A protein surface that mixes carboxylates with exposed hydrophobic side chains poses a chemical problem: a binder must cover the greasy patches without stranding a charge away from water. The target here, a bacterial DUF2917 domain-containing protein, presents such a surface to an antibody Fv. All structures and outcomes below are computed, so however plausible, they remain predictions.

Target sequence: MDLRLLAEGPSFRLVAASVHGILWLQTHFESEHWELLAEGHVIVSRSDAETLMFDASEAGLNVSPLPSLSPTQHA

Starting Fv: VH: QVQLVQSGAEVKKPGASVKVSCKASGYTFTGYYMQWVRQAPGQGLEWMGEINPKYGVTEYTENFKDRVTMTRDTSTSTVYMELSSLRSEDTAVYYCARRIRDSFLYSGMDVWGQGTLVTVSS VL: DIQMTQSPSSLSASVGDRVTITCGASENIISYLNWYQQKPGKAPKLLIYGASNLEDGVPSRFSGSGSGTDFTLTISSLQPEDFATYYCQNAFGSSWTFGQGTKVEIK

In silico complex, binder last:
Amino acid sequence: MDLRLLAEGPSFRLVAASVHGILWLQTHFESEHWELLAEGHVIVSRSDAETLMFDASEAGLNVSPLPSLSPTQHA
Amino acid sequence: QVQLVQSGAEVKKPGASVKVSCKASGYTFTGYYMQWVRQAPGQGLEWMGEINPKYGVTEYTENFKDRVTMTRDTSTSTVYMELSSLRSEDTAVYYCARRIRDSFLYSGMDVWGQGTLVTVSS
Amino acid sequence: DIQMTQSPSSLSASVGDRVTITCGASENIISYLNWYQQKPGKAPKLLIYGASNLEDGVPSRFSGSGSGTDFTLTISSLQPEDFATYYCQNAFGSSWTFGQGTKVEIK
């Protein structure tokens, strides 16, 4: 497992779960966010989460399934 | 040169639907999200939602989620925004805008279409 | 949704003045804040993204600062072409709300 996306209200918390995961994320986020990435404090929208999941999978990373959100948050 | 060209002005009756197009040129269409923003006469900006044209993934604001549909055609580099069940309050200029590619965290609308006036009147 | 409140709603200034516009967020948005300029009859123009990053082609007299909930757009020396309406925008998570705008008028 290289990346995980955890439910955080209507959004997702991005967690690097391996060295490969954190290095790959560093190519996609500005260096000022790298500490937040390492600490698991980055929040992304559902559209960004899905895009990030597709891009990471295309790059050969192992990514957890995107968790379901509350039934009151359709689409 | 990066450019977004929108379809022309529309006049609609309450209860109808409108579909506004936004044709992109001068950049890799699938590399950037496309966002939609509207502005009622004399009012501020209201974000409606976005589409990732690479995957077709959409995000809509709560106010519009039941009435808006965003789609794309990668063969023509065009996104579409369809708003249904129109009301007089939907009279506005509708803009498409490209989202900056560089970061999922640092995002802004760097290129804007010219806007499409949609008038809803009985 | 995250609410964005700009202050002031309008101001009058002279060419050469230092202008400061503030934007408050109802929740912590870290640094995911954008600033736009809009002139009558035109589409908005991006000035600042990520709270402090100057968009290409934007004059260096524009600067942005702040993090968390309190943000500032500064125009160090107002020019005639800077009379416009300015909007902040939250770009954190799935809530991409605009402030109500600040109109900068010639004194």
């Amino acid at each position: 497992m290289d990346l995980r996306l955890l439910a955080e209200g209507p959004s997702f918390r991005l967690v690097a779960a391996s060295v490969h995961g954190i290095l790959w994320l560093q190519t996609h986020f500005e260096s000022e966010h790298w500490e937040l990435l390492a600490e698991g404090h980055v929040i992304v929208s559902r559209s960004d989460a899905e895009t990030l999941m597709f891009d990471a999978s295309e790059a050969g990373l192992n990514v957890s399934p995107l968790p379901s959100l509350s039934p009151t948050q359709h689409a | 040169q990066v450019q977004l060209v929108q379809s022309g002005a529309e006049v609609k009756k309450p209860g109808a639907s409108v579909k506004v197009s936004c044709k992109a040129s001068g950049y890799t269409f699938t590399g950037y999200y496309m966002q939609w923003v509207r502005q009622a006469p004399g009012q501020g900006l209201e974000w409606m939602g976005e589409i990732n044209p690479k995957y077709g993934v959409t995000e809509y604001t709560e106010n519009f989620k039941d009435r808006v549909t965003m789609t794309r055609d990668t063969s023509t580099s065009t996104v579409y925004m369809e708003l249904s069940s129109l009301r007089s309050e939907d009279t506005a200029v509708y803009y498409c805008a490209r989202r900056i590619r560089d970061s999922f965290l640092y995002s802004g609308m760097d290129v804007w279409g010219q806007g499409t006036l949609v008038t809803v009147s009985s | 949704d995250i609410q964005m409140t700009q202050s002031p709603s309008s101001l009058s200034a002279s060419v050469g003045d230092r202008v400061t516009i503030t934007c408050g967020a109802s929740e912590n948005i870290i640094s995911y804040l954008n600033w736009y300029q809009q002139k009558p009859g035109k589409a908005p123009k991006l000035l600042i993204y990520g709270a402090s990053n100057l968009e290409d082609g934007v004059p260096s007299r524009f600067s942005g600062s702040g993090s968390g909930t309190d943000f500032t757009l500064t125009i160090s020396s107002l020019q005639p072409e800077d009379f416009a309406t300015y909007y902040c925008q939250n770009a954190f998570g799935s809530s991409w709300t605009f402030g109500q705008g600040t109109k900068v008028e010639i004194k």

Numbering runs sequentially along each chain, without an antibody scheme. Binder residues and substitutions are marked VH or VL, and unmarked residues belong to the target. Each round modifies the current lead, and only improvements are carried forward.

Round 1 makes VH V57I/VL F92Y. The valine lies against S47, E50 and F54 of a target helix, and the phenylalanine against I43. Predicted binding moves upward, and this becomes the current lead. Both new residues keep the same partners, so the contacts leave the gain unexplained.

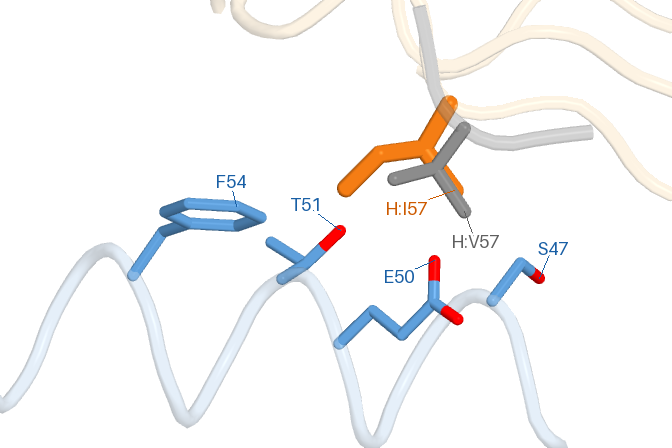
VH V57I beside S47, E50, T51 and F54, with the old side chain gray, the new one orange and target residues blue. In every panel, a dashed line is a polar contact in that particular model; the text counts only contacts that most of the models share.

Round 2 tries VH Y33R/Y55F/I57Y/S103A. VH Y33 hydrogen-bonds to S47, D48 and T51, and VH Y55 to D55 and E58; VH I57 rests on the helix and VH S103 on F29. The mutant looks like a large step backward in predicted binding. No reliable pose emerges, though removing both tyrosine hydroxyls may contribute.

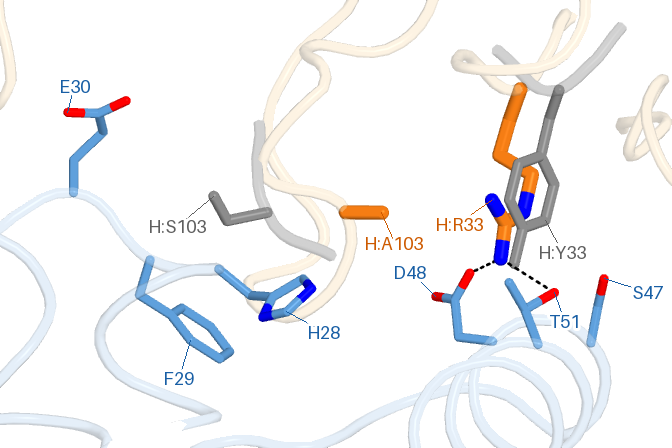
VH Y33R/S103A with F29, S47, D48 and T51.

Round 3 introduces VH Y33N/D102M/F104K. The tyrosine bonds to the helix, the aspartate has no stable partner, and the phenylalanine covers F29, D48, T51 and L52. The predicted effect on binding is positive, giving a new lead. In a shifted pose, VH N33 and VH K104 only graze the target, but VH M102 takes over F29, D48 and L52, and VH S103 pairs backbones with E30. Flexible, nonpolar methionine plausibly suits this largely hydrophobic patch, though its share is not isolated.

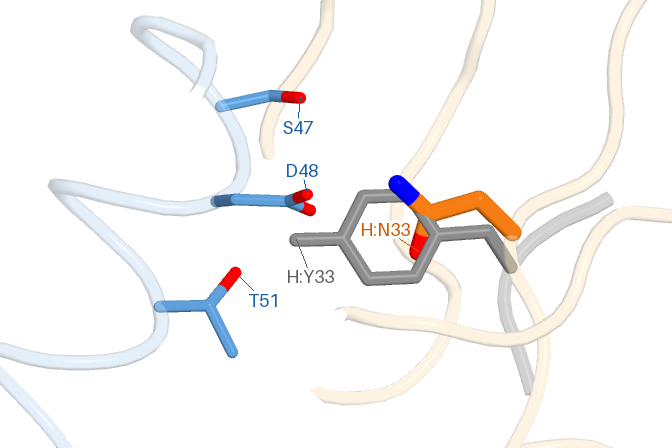
VH Y33N near S47, D48 and T51.

Round 4 tests VH I57V/M102D/S103L, replacing residues that touch the helix, the F29 patch and the E30 backbone, respectively. Predicted affinity worsens. VH V57 keeps its partners and VH L103 reaches H28, F29 and L52, but the E30 backbone bond disappears and VH D102 sits near D55. Charge repulsion is a likely contributor.

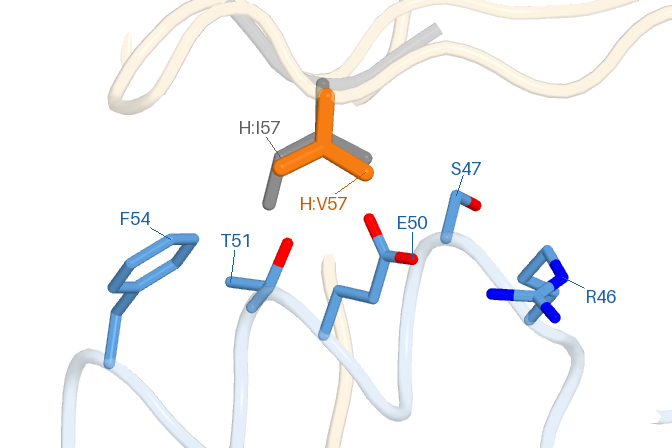
VH I57V against S47, E50 and F54.

Round 5 makes VH Y55I alone. The tyrosine lies across T51, F54 and D55 and hydrogen-bonds to D55 and E58. Against the current lead, predicted binding is far weaker. Isoleucine touches only E50, and VH I57 loses S47 and F54. The tyrosine apparently supplies both a broad packing face and a hydroxyl for the carboxylates, while supporting its neighbor.

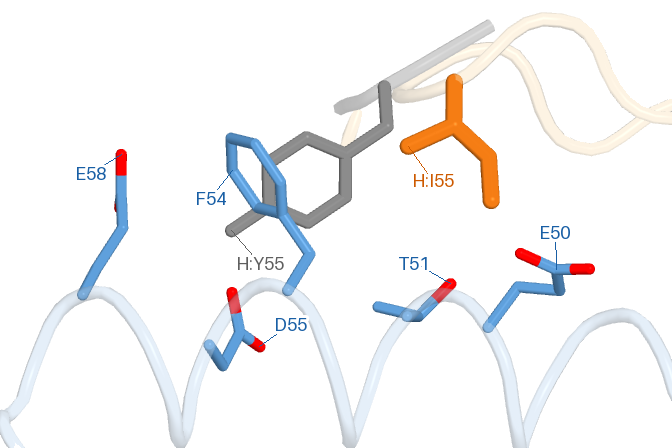
VH Y55I with E50, T51, F54, D55 and E58.

Round 6 combines VH E50D/L105D with VL Y32L/G93F. The original residues hydrogen-bond to S47, H33, I43 and S11, respectively, and VH L105 also covers V42. Predicted binding moves downward. The pose shifts, all these bonds vanish, and VH E59 loses its salt bridge to R46. New packing of VL F93 on P10 seems too little compensation.

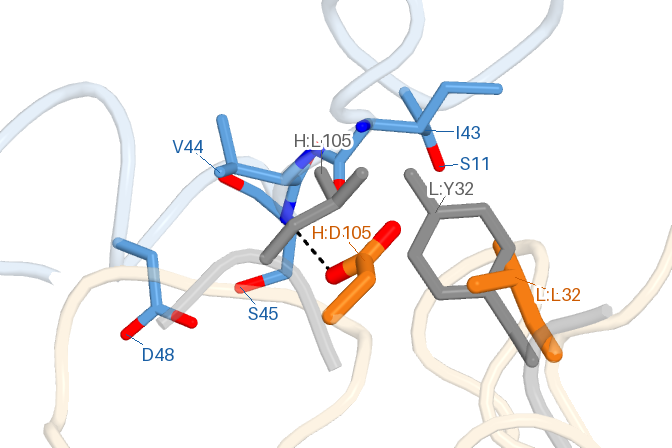
VH L105D/VL Y32L near I43, V44 and S45, with the old binder laid onto the new pose.

Round 7 tries VH N33L/T58A with VL Y32G/S94K. VH N33 grazes S47 and D48, VH T58 bonds through its backbone to R46, VL Y32 holds I43, and VL S94 brushes P10. In the model, this looks like a step backward. VH A58 and VL G32 lose contact, while the other replacements remain peripheral. Those losses probably outweigh the new salt bridges to D55 and E58.

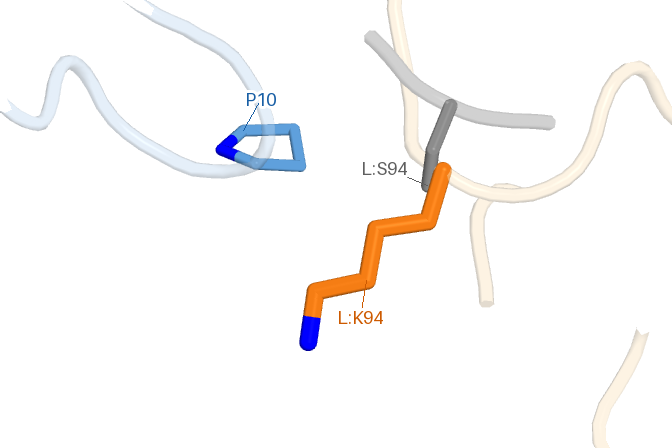
VL S94K beside P10.

Round 8 makes VH R101K alone, replacing an arginine that rests on T51. The effect on predicted binding is positive, and the lysine is kept. It has no lasting target contact, but VH M102 now reaches T51, and VH K104 gains a salt bridge to E30 and a backbone bond to H33. The benefit seems indirect: a slimmer side chain may let the loop settle.

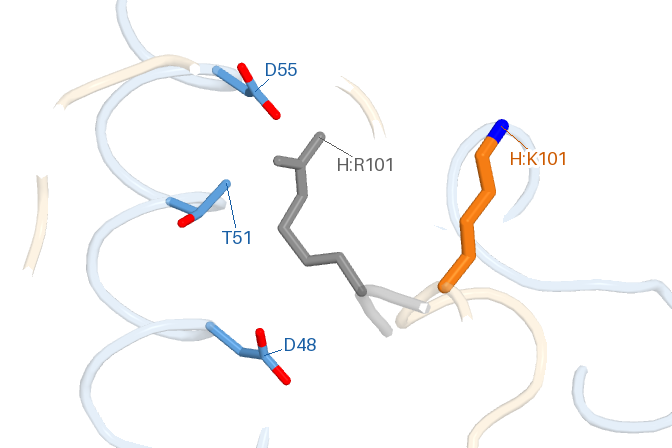
VH R101K near D48, T51 and D55.

Round 9 introduces VH N33D/M102E/L105V with VL I30D. VH N33 skims S47 and D48, VH M102 covers the F29 patch, VH L105 lies on H33 and V42, and VL I30 grazes I43. Predicted affinity worsens sharply. The pose shifts, VH D33 approaches D48, and VH E102 leaves the patch for E30, although VH V105 still packs. Adding carboxylates against an acidic surface probably does the damage.

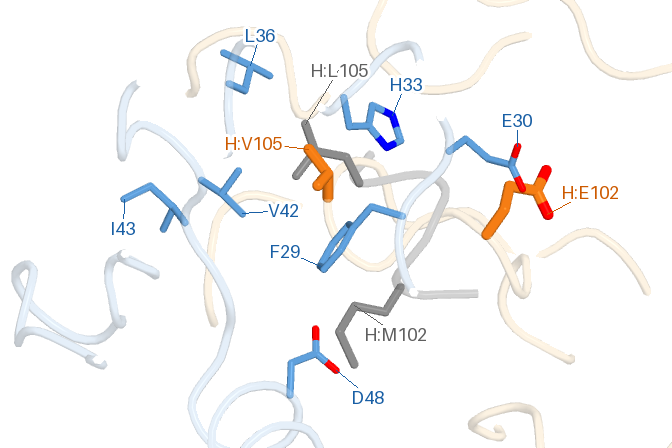
VH L105V/M102E with F29, E30, H33, V42 and D48.

Round 10 tests VH I57L/Y106W. The isoleucine touches S47, E50 and F54, while the tyrosine has no regular partner. Relative to the current lead, predicted binding is weaker. Leucine loses S47, tryptophan finds no contact, and the VH K104 bridge to E30 and VL Y92 bond to E8 disappear. Side-chain branching may matter at VH 57, though the tryptophan could act indirectly.

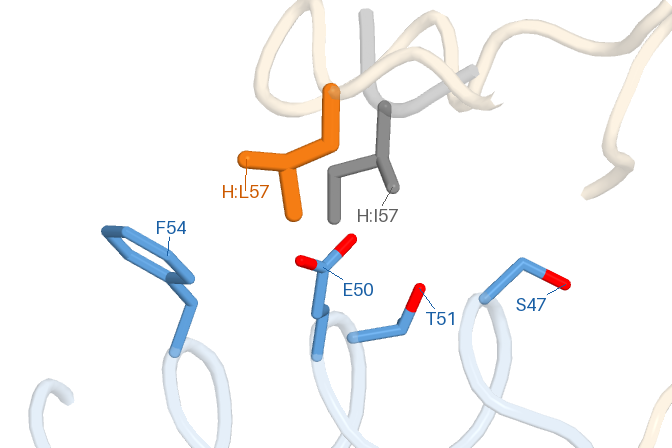
VH I57L against S47, E50 and F54.

Round 11 combines VH I57Q/E59D/S103R with VL G93L. The original residues pack on the helix, form a salt bridge with R46, and make backbone bonds to E30 and S11, respectively. Predicted binding moves steeply downward. With no dependable pose, the cause cannot be assigned.

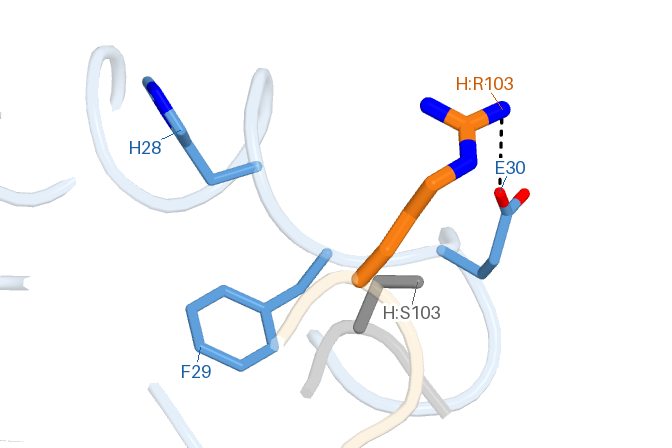
VH S103R near H28, F29 and E30.

Round 12 tries VH Y55A/E59V with VL E27N. The tyrosine grips the helix from T51 to E58, VH E59 pairs with R46, and VL E27 has no persistent contact. The mutant looks like a major setback in the prediction. Its placement is uncertain, but alanine cannot replace the phenol, nor valine the charge.

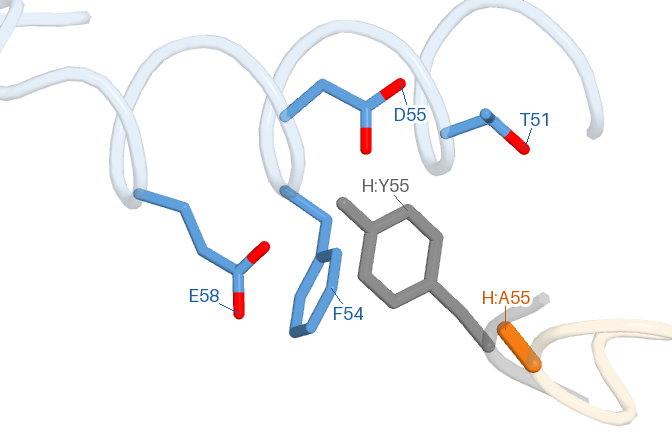
VH Y55A with T51, F54, D55 and E58.

Round 13 introduces VH M34I/G56T/T58L/I100L, at positions that have no consistent target contact in the current lead. The predicted effect is positive, and the whole set is carried forward. VH L58 makes a backbone bond to R46, while the others stay off the target. Better loop support is possible, but the contacts explain little.

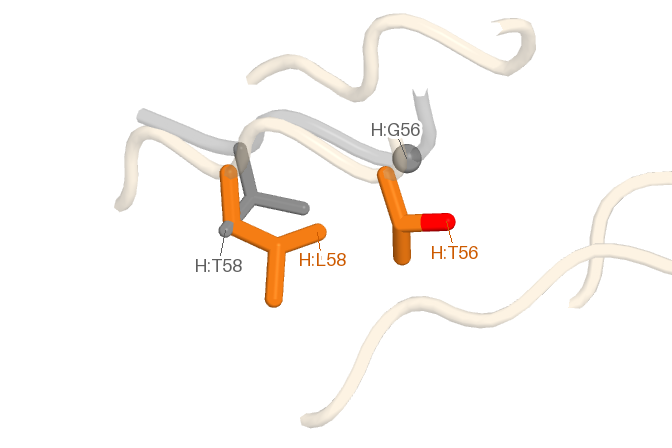
VH T58L/G56T, with no target residue close enough to be drawn.

Round 14 makes VH L58T/S103N with VL Y92R. VH L58 bonds to R46, VH S103 touches F29 and bonds to E30, and VL Y92 covers P10, S11 and I43 while bonding to the E8 backbone. Predicted affinity falls greatly. VH T58 keeps the R46 bond, so leucine is not required for it. VH N103 loses the E30 bond and VL R92 retains only I43, the likelier causes.

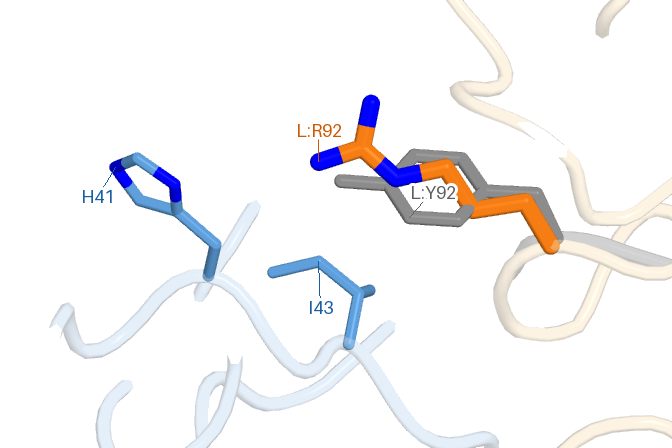
VL Y92R near H41 and I43, with the old binder laid onto the new pose.

Round 15 tests VH N33H/N52T/E59Y/S103I. The asparagines hydrogen-bond to S47 and T51, the glutamate pairs with R46, and the serine meets F29 and E30. Compared with the current lead, modelled binding is weaker. VH H33 bonds to D48 and VH I103 preserves the E30 backbone bond, but the T51 bond and R46 salt bridge go. Those polar losses may outweigh the gains.

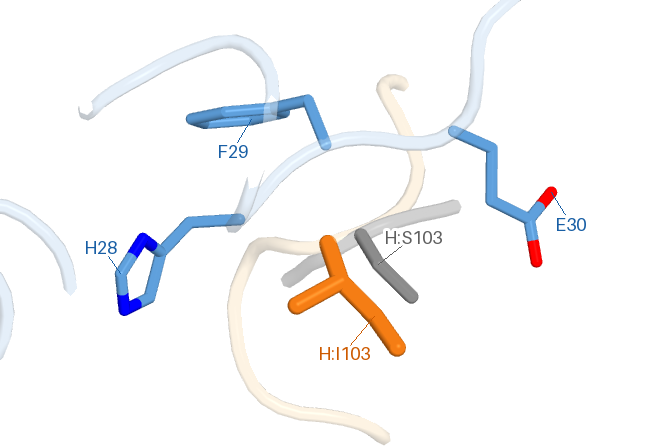
VH S103I with H28, F29 and E30.

Round 16 combines VH S103I/L105D with VL Y92F. The serine bonds to E30, the leucine covers H33 and V42, and the tyrosine bonds to E8. Predicted binding turns sharply downward. VH I103 loses the E30 bond, and VH D105 bonds to H33 but abandons V42. VL F92 packs as before without the E8 bond, suggesting a role for the hydroxyl, though it is not isolated.

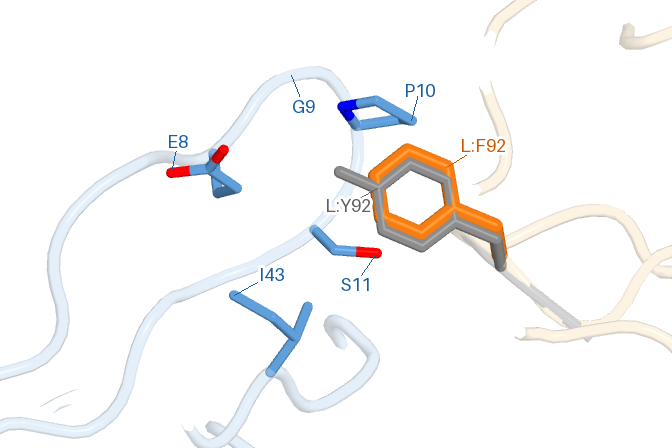
VL Y92F beside E8, P10, S11 and I43.

Round 17 tries VH N33K/I57M/S103G/L105H. The asparagine and isoleucine meet the helix, the serine F29 and E30, and the leucine H33 and V42. This looks like a large predicted step backward. No credible pose results, so the individual effects remain unknown.

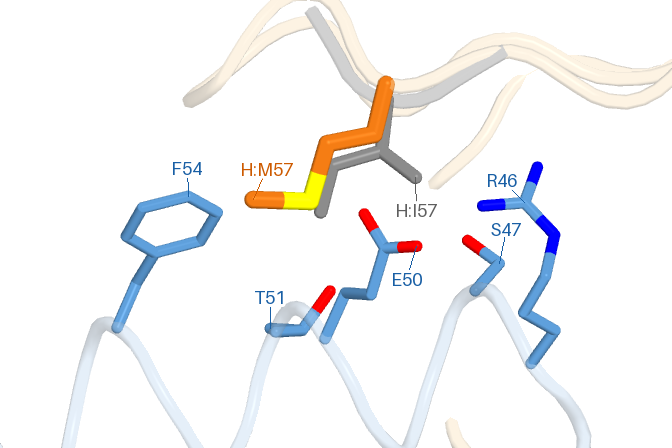
VH I57M near S47, E50, T51 and F54, with the variant laid onto the earlier design's pose.

The best design is therefore the lead from round 13, carrying VH Y33N/M34I/G56T/V57I/T58L/I100L/R101K/D102M/F104K and VL F92Y. It has a confidently modelled interface and is predicted to bind far better than the starting Fv.

Final Fv: VH: QVQLVQSGAEVKKPGASVKVSCKASGYTFTGYNIQWVRQAPGQGLEWMGEINPKYTILEYTENFKDRVTMTRDTSTSTVYMELSSLRSEDTAVYYCARRLKMSKLYSGMDVWGQGTLVTVSS VL: DIQMTQSPSSLSASVGDRVTITCGASENIISYLNWYQQKPGKAPKLLIYGASNLEDGVPSRFSGSGSGTDFTLTISSLQPEDFATYYCQNAYGSSWTFGQGTKVEIK

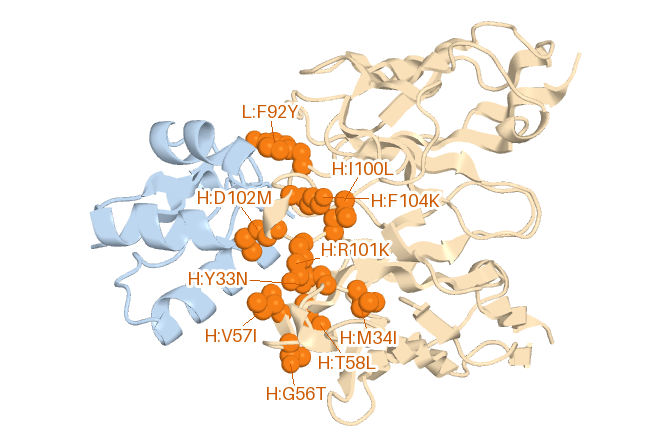
The final complex, with the target pale blue, the binder pale orange and side chains that differ from the start as orange spheres.

Along the target helix, the predictions favor tyrosine at VH 55 to pack and hydrogen-bond, with isoleucine at VH 57 against F54. Polar VH N33, VH E50 and VH N52 bond to S47 and T51. Complementary charges complete the fit: VH K54 with D55, VH R99 with D48, VH K104 with E30, and VH E59 with R46.

The hydrophobic patches favor VH M102 on F29 and L52, and VH L105 on V42. Between them, small VH S103 pairs backbones with E30, and lysine is preferred to arginine at VH 101. VL Y32 and VL Y92 cover I43 and bond to the target backbone, as VL G93 does at S11.

The predictions argue most directly against losing VH Y55. They also disfavor carboxylates at VH 33, 102 and 105 and replacements for VH I57 or VH S103, although that evidence comes from combined substitutions.